Nanobody design against a PTS EIIA type-2 domain protein

A histidine on a strand, surrounded by methionines, leucines and basic side chains, was the most distinctive residue of this site. The target was a PTS EIIA type-2 domain-containing protein from Spirochaetota (possibly just one domain of it), and the binder was a nanobody. No binding was measured: every structure and outcome here came from a prediction model.

Target sequence: MNLRTVLTPETVELHLKGTTKEQIIDEMLEILIKAGKVTDKAAALECVLDRERKMSTGMKHGIAIPHGKTDTVSDLVACIGISDNPVDFDSLDQEPCRIFIMTLSPVNKTGPHLQFLAEVSLLFKSADKRQEILKTNDKAEVIRILTE

Starting nanobody: QVQLVESGGGLVQAGDSLRLSCAASGRDFSDYPMGWFRQALGKEREFVAVINGNGSRKYYTDSVKGRFTISRDNAKNTVYLQMNSLKPEDTAVYYCARGILFFIDFYNGTEGYNYWGQGTQVTVSS

Structure prediction before any mutation:
């Protein structure tokens, strides 16, 4: 999966305002709705929250990757959000999160979904990339940092 | 690169116990879920158990719940499968696998794992 084919400046938000996990997930879905990638918000919200309740998607180093599978999308869609506030996501290292990547994929397209999650997870192991993303005020620069 | 080497298989009788081990090489062992799969002769590889990186979450296929226990020792880069009350139906080659993601997801199918051991044979006679 090529990140540049999935991510555009319209799928990036630099100033999420939520202070809870549920508020962040709601805001991330609004990014996808405004970008024209999701039309059924209720179905998408339910699938992401259901997945999150099974096991938190908070990783390490302030990163979370809320995701879900739903047939209300026809292909993998994704967005990136940077929050103004650290948000508790019950992360593996118990640190709050500020960098969020959300993905939705059709139920039957597990391969591309898994590949996207794996690629993003590996990119965010880099402390330099995390620091650059937190400092930038340019949506296109966020995409450049992740794809270079 | 990651290499996984299983050990501890053998021939046992129904009702016996075995403990399988899987030694992992490479970095970041504690970051990844580890799974056990098995493949009986003429069948496809099927999920047995998975454990997350810090060991706090474990999932099992229904046929082994209460009999098998997955565990890990991150200091030794090793994952274990304790198999109690073995049945002839448990006869299979057992494979250790490492998850692609840093958390448990896509764990029931082989597509969720990108590194596999060579397997160790477990044979349970009646």
């Amino acid at each position: 999966m090529n990140l540049r084919t999935v991510l555009t400046p319209e799928t990036v938000e630099l100033h999420l305002k939520g202070t809870t996990k549920e508020q962040i997930i709601d805001e991330m879905l609004e990014i996808l709705i405004k970008a024209g990638k999701v039309t059924d918000k209720a179905a998408a919200l339910e699938c992401v929250l259901d997945r999150e309740r099974k096991m938190s998607t908070g990783m390490k180093h302030g990163i979370a990757i809320p995701h879900g599978k739903t047939d209300t999308v026809s292909d993998l869609v994704a967005c990136i959000g940077i929050s103004d506030n650290p948000v508790d996501f019950d992360s593996l290292d118990q640190e709050p999160c500020r960098i969020f990547i959300m993905t939705l994929s059709p139920v039957n397209k597990t391969g591309p979904h898994l590949q996207f999650l794996a690629e993003v997870s590996l990119l965010f192991k880099s402390a330099d990339k995390r620091q650059e993303i937190l400092k930038t005020n340019d949506k296109a620069e966020v995409i450049r940092i992740l794809t270079e | 690169q990651v290499q996984l080497v299983e050990s501890g298989g053998g021939l046992v009788q129904a009702g016996d116990s075995l403990r399988l081990s899987c030694a992992a090489s490479g970095r970041d062992f504690s970051d990844y879920p580890m799974g056990w799969f098995r493949q009986a002769l003429g069948k496809e590889r099927e999920f047995v158990a998975v454990i997350n990186g810090n060991g706090s979450r474990k999932y099992y296929t229904d046929s082994v719940k209460g009999r098998f226990t997955i565990s890990r020792d991150n200091a030794k880069n090793t994952v274990y499968l304790q198999m109690n009350s073995l049945k002839p139906e448990d006869t299979a080659v057992y494979y250790c696998a490492r998850g692609i993601l840093f958390f448990i997801d896509f764990y029931n199918g082989t597509e969720g794992y990108n590194y596999w051991g060579q397997g160790t044979q477990v044979t349970v006679s009646s």

Numbering runs sequentially along each chain, without an antibody scheme. At the start, the binder's D105 hydrogen bonded to that histidine, H67, and formed a salt bridge with the target's R51. The neighboring CDR3 residues, I100 through I104 and F106, supplied mostly nonpolar contacts. CDR2 leaned against the target's M55, while D28 and D31 in CDR1 paired with target lysines. Each variant was made from the current lead and compared with it. Swapped positions always belong to the nanobody.

1. Swapping G to K at position 109, in CDR3, left predicted affinity about the same. Neither glycine nor lysine kept any lasting contact with the target, so the added charge probably had nothing to act on. The starting design remained the lead.

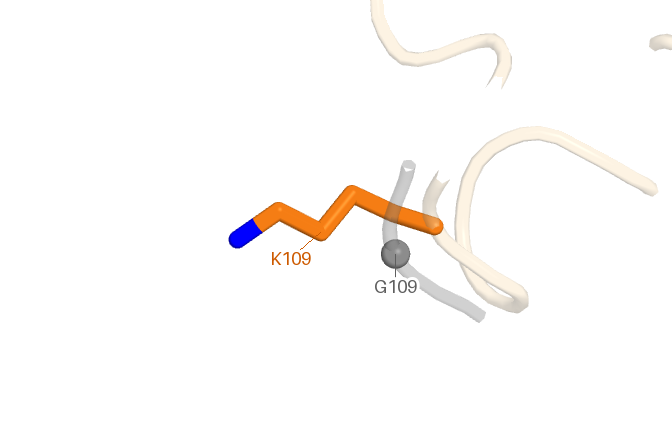
G to K at position 109, with no target residue near enough to draw; close-ups show old side chains in gray, new ones in orange and target residues in blue. The close-ups each come from a single predicted structure, whose polar contacts are dashed; the text goes by what most predictions agree on, which may be fewer bonds.

2. This variant combined D to N at position 28, Y to F at position 32 and F to W at position 102. It was less likely to bind, by the model, and was dropped. D28 had paired with the target's K125, Y32 had grazed L122 and K125, and F102 had rested against M59, S121 and K125. The variant could not be placed reliably, so lost charge and added bulk near that lysine were only possible explanations.

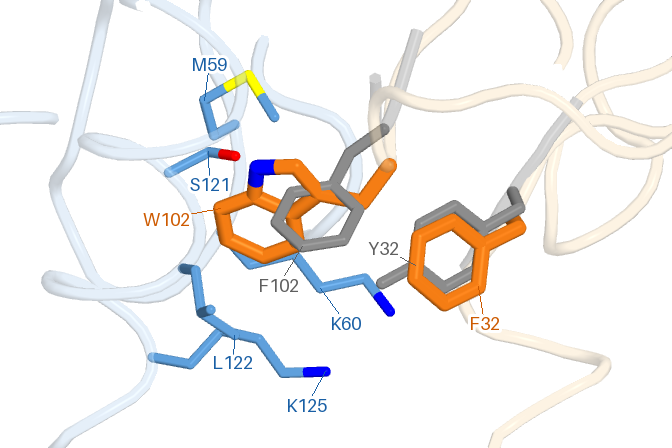
F to W at position 102 and Y to F at position 32, with target M59, K60, S121, L122 and K125.

3. With D to G at position 31, F to W at position 102 and F to L at position 103, predicted affinity decreased sharply. No dependable binding mode emerged. Glycine could not keep D31's salt bridges to the target's K60 and K125, and leucine lacked the ring that F103 had set against I65 and H67. The blame could not be divided among the swaps, and none was kept.

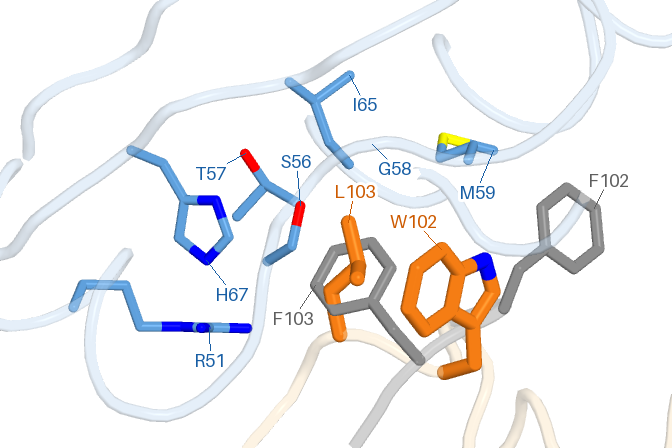
F to W at position 102 and F to L at position 103, with target residues including R51, M59, I65 and H67.

4. Together, R to F at position 57, Y to W at position 59 and F to N at position 102 were predicted to diminish binding. In CDR2, F57 still met the target's M55, but W59 lost the contact that tyrosine had made there. N102 traded M59, S121 and K125 for L92. Thinner coverage of the target's methionines may have contributed, and the lead stood.

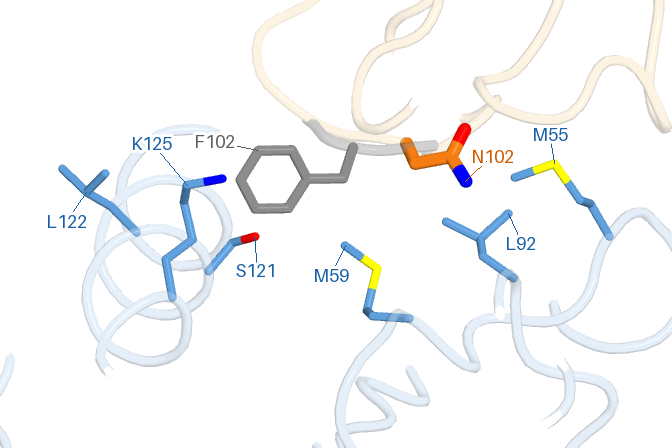
F to N at position 102, with target M55, M59, L92, S121, L122 and K125.

5. F to G at position 102, on its own, was roughly level by the score and was not adopted. Glycine gave up the ring's contacts and only brushed the target's L92. Meanwhile, the binder's D31 settled against K60 and its N54 against L92, perhaps compensating. For all its contacts, F102 appeared dispensable in this background.

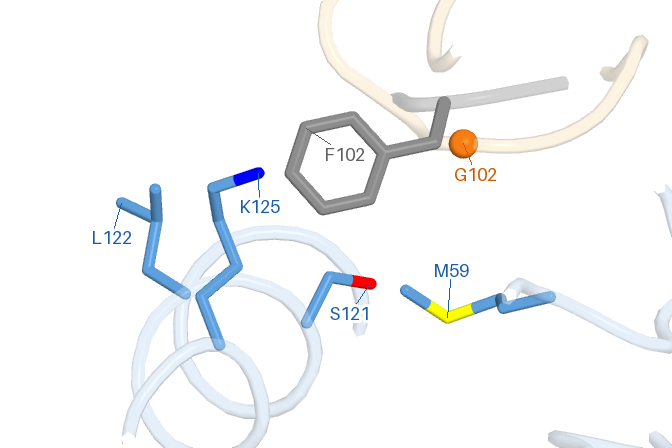
F to G at position 102, with target M59, S121, L122 and K125.

6. Changing F to Q at position 103 made little difference to predicted affinity. Glutamine left the target's I65 and H67, hydrogen bonded to the backbone of G58 and lay against L92. The binder's I100 also lost touch with the target's L114. A new polar contact seemed to offset the lost nonpolar ones, and the lead kept its phenylalanine.

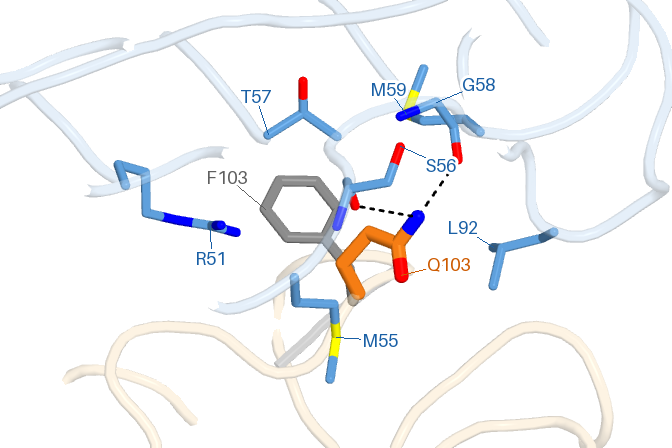
F to Q at position 103, with target residues including M55, G58, M59 and L92.

7. The CDR3 swaps L to M at position 101, F to E at position 102 and D to Q at position 105 made the variant far less likely to bind, by the model. Its placement was uncertain, and it was discarded. L101 had covered the target's L114, L117 and A118, and D105 had engaged R51 and H67. Neutral glutamine could not preserve the salt bridge, a plausible cause, although a charge replacing F102 beside M59 or the swap at 101 could also have mattered.

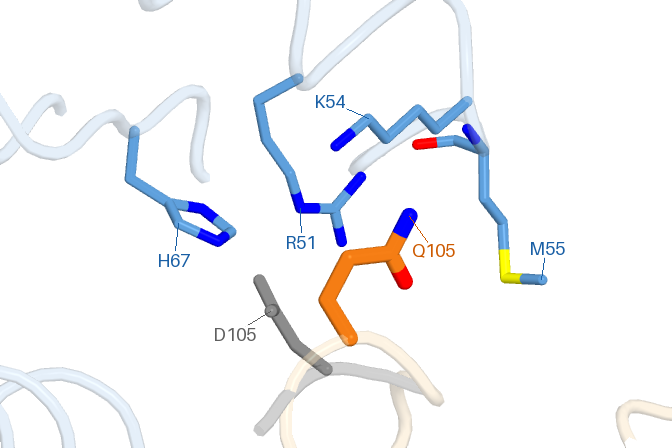
D to Q at position 105, with the variant laid onto the earlier design's pose beside target R51, K54, M55 and H67.

8. For F to M at position 102, I to L at position 104 and G to A at position 112, predicted binding was essentially unchanged. M102 kept the target's S121 and K125 but lost M59. L104 reproduced isoleucine's contact with M55 and hydrogen bond to R51, while A112, like glycine, only skimmed L114. The binder's E111 replaced I100 against that leucine. These modest exchanges did not displace the lead.

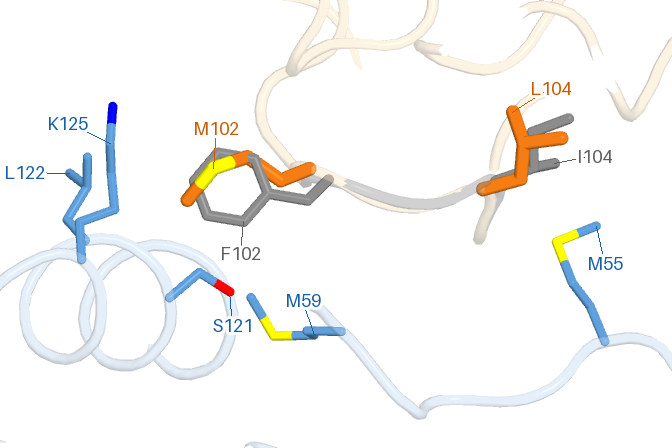
F to M at position 102 and I to L at position 104, with target M55, M59, S121, L122 and K125.

9. L to T at position 101 was predicted to boost binding, and this variant became the current lead. Threonine touched the same helical residues as leucine, the target's L114, L117 and A118, so its own contacts did not explain the gain. The shorter side chain may have let the loop seat better: the binder's F103 now also reached T57, M59 and L117.

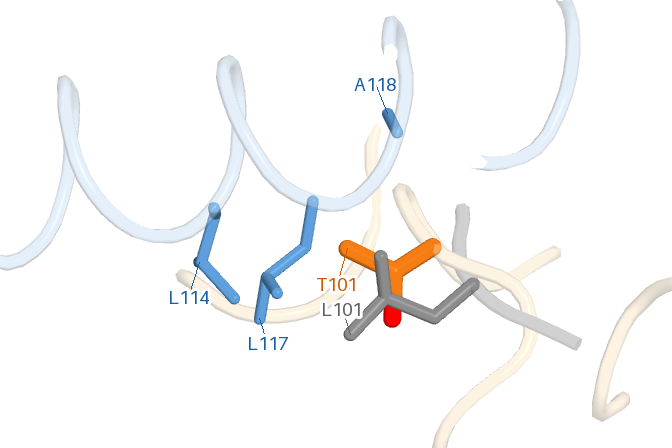
L to T at position 101, with target L114, L117 and A118.

10. A variant carrying N to Y at position 54, R to D at position 57 and F to W at position 102 was inferior by the score and was set aside. Y54 gained a hydrogen bond to the target's K60 and leaned on K60 and L92. D57 kept M55 but lost arginine's hydrogen bond to the K54 backbone. W102 shifted from S121 and L122 toward K60 and L92, and the binder's T101 lost L114. The new contacts may have come at the expense of fit along the helix.

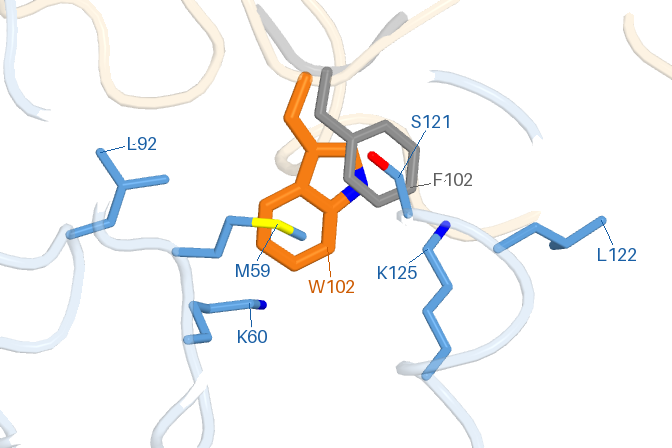
F to W at position 102, with target M59, K60, L92, S121, L122 and K125.

11. Predicted affinity decreased steeply with D to P at position 28, I to V at position 100 and F to L at position 103, so the lead held. The model found no convincing complex. Proline removed the charge facing the target's K125, valine shortened the side chain touching L114, and leucine replaced a ring nestled among T57, M59, I65, H67 and L117. Leucine at 103 had again accompanied a large drop, but was never tested alone.

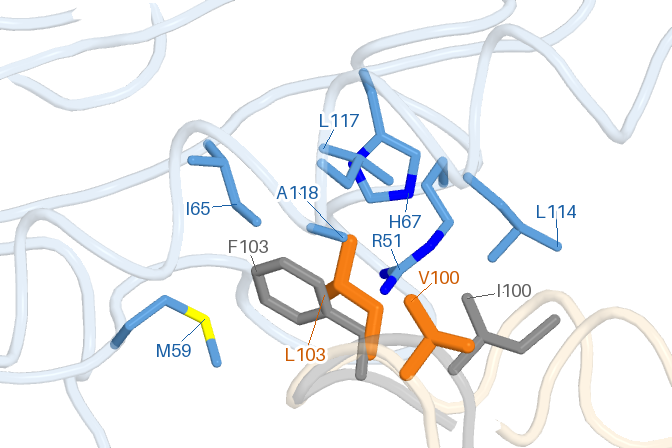
F to L at position 103 and I to V at position 100, with target residues including I65, H67, L114 and L117.

12. Combining D to Q at position 28, D to V at position 31 and T to F at position 101 was predicted to diminish binding greatly. This variant also lacked a trustworthy pose and was not kept. It removed the CDR1 aspartates paired with the target's K125 and put a bulky ring where threonine had met L114, L117 and A118. Lost attraction, crowding or both could have been responsible.

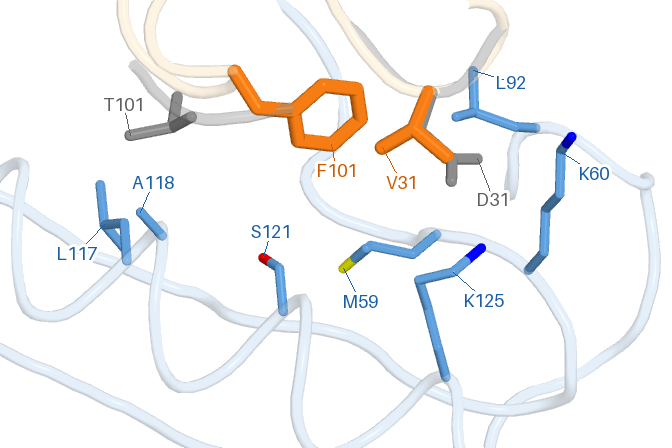
T to F at position 101 and D to V at position 31, with the variant laid onto the earlier design's pose near target residues including K60, L117, A118 and K125.

13. With R to I at position 57, I to L at position 104 and E to I at position 111, predicted affinity increased, and all were carried into a new lead. I57 gave up the hydrogen bond to the target's K54 backbone but stayed on M55, as did L104. I111 pressed against T110 and L114, which glutamate had hardly reached. Replacing charges with hydrocarbon plausibly suited these patches, though no swap could be credited individually.

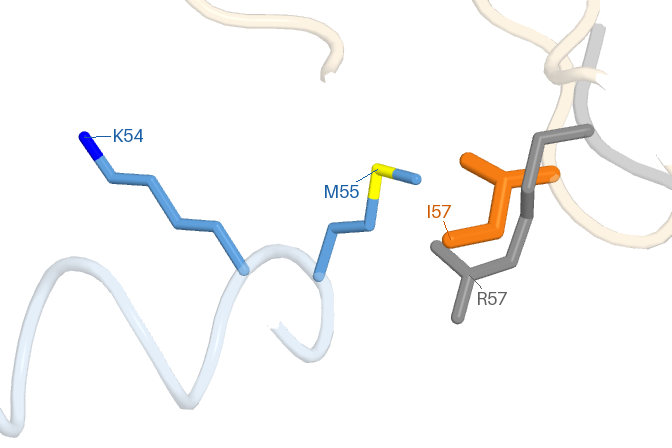
R to I at position 57, with target K54 and M55.

14. D to A at position 31 left the nanobody less likely to bind, by the model. In the current lead, aspartate formed salt bridges with the target's K60 and K125. Alanine, short and uncharged, made no persistent contact, so it apparently removed useful interactions and offered nothing in return. It was not retained.

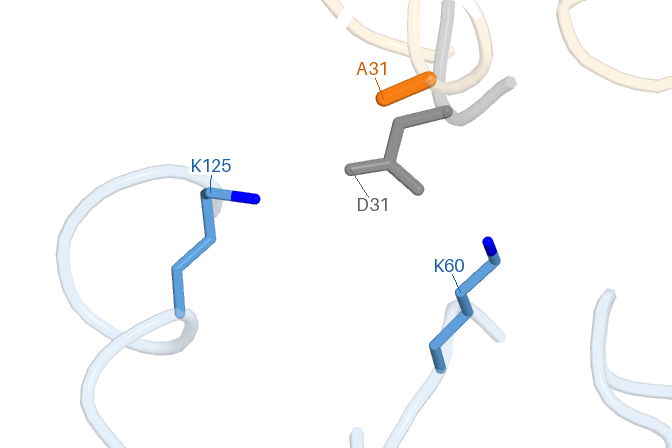
D to A at position 31, with target K60 and K125.

15. D to W at position 31 was superior by the score and became the current lead. Tryptophan also forfeited the salt bridges, but its broad ring lay against the target's M59, S121 and K125, whose long side chain offers nonpolar surface as well as charge. The binder's F102 left S121 and picked up L92. Read alongside alanine, this suggested that position 31 needed to engage the target, and that aromatic packing did so better than charge pairing.

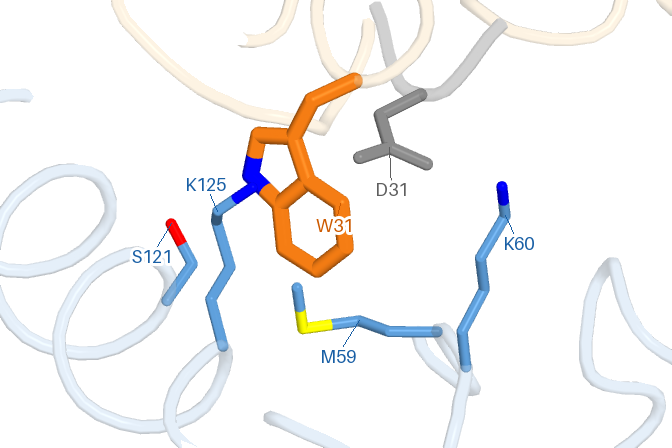
D to W at position 31, with target M59, K60, S121 and K125.

16. Under W to D at position 31, F to M at position 102 and N to D at position 114, predicted affinity decreased, and the lead was unchanged. D31 regained the salt bridges to the target's K60 and K125 in place of tryptophan's packing. M102 kept M59 but lost L92, and the binder's residue 114 stayed clear of the interface in either form. Undoing the previous gain was the likeliest cause, though the other swaps may have contributed.

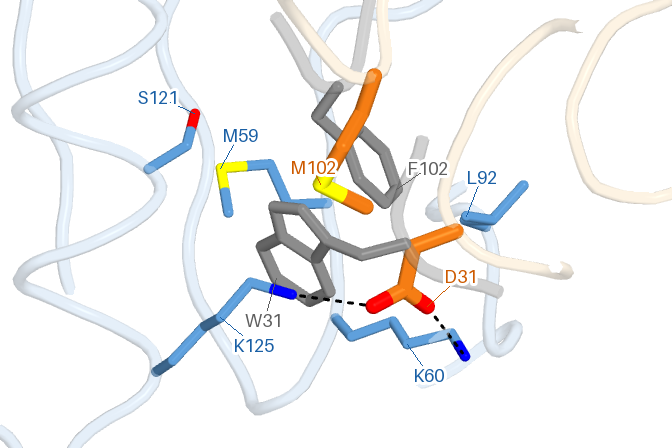
W to D at position 31 and F to M at position 102, with target M59, K60, L92, S121 and K125.

The best design overall was variant 15, which differed from the start by carrying W31, I57, T101, L104 and I111. It was far superior to the start by the score, although its predicted interface was only moderately confident.

Final nanobody: QVQLVESGGGLVQAGDSLRLSCAASGRDFSWYPMGWFRQALGKEREFVAVINGNGSIKYYTDSVKGRFTISRDNAKNTVYLQMNSLKPEDTAVYYCARGITFFLDFYNGTIGYNYWGQGTQVTVSS

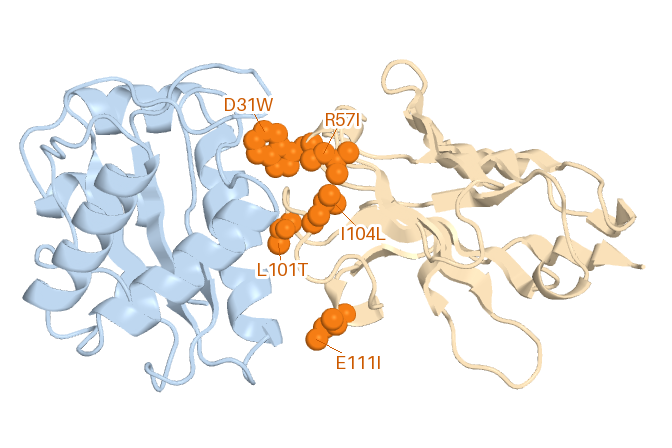
The whole final complex, with the target in pale blue, the binder in pale orange and side chains that differ from the start as orange spheres.

The predictions favored a largely nonpolar interface built around CDR3. The clearest preferences were threonine over leucine at binder position 101, facing the target's L114, L117 and A118, and tryptophan at 31, covering M59, S121 and K125. Aliphatic side chains at 57 and 104, against M55, and at 111, against T110, were favored as a group.

The best design also kept the binder's D105 on the target's R51 and H67, and D28 on K125. Every variant that replaced either aspartate fared worse, though always with other swaps present. F103 lay among M55, T57, M59, I65 and H67, while I100 and the untested F106 helped cover L114. On their own, glycine at 102 and glutamine at 103 were tolerated in the starting design.

The predictions argued against alanine at 31. More tentatively, since these appeared only in combinations, they disfavored tryptophan at 102, leucine at 103 and a bulky ring at 101.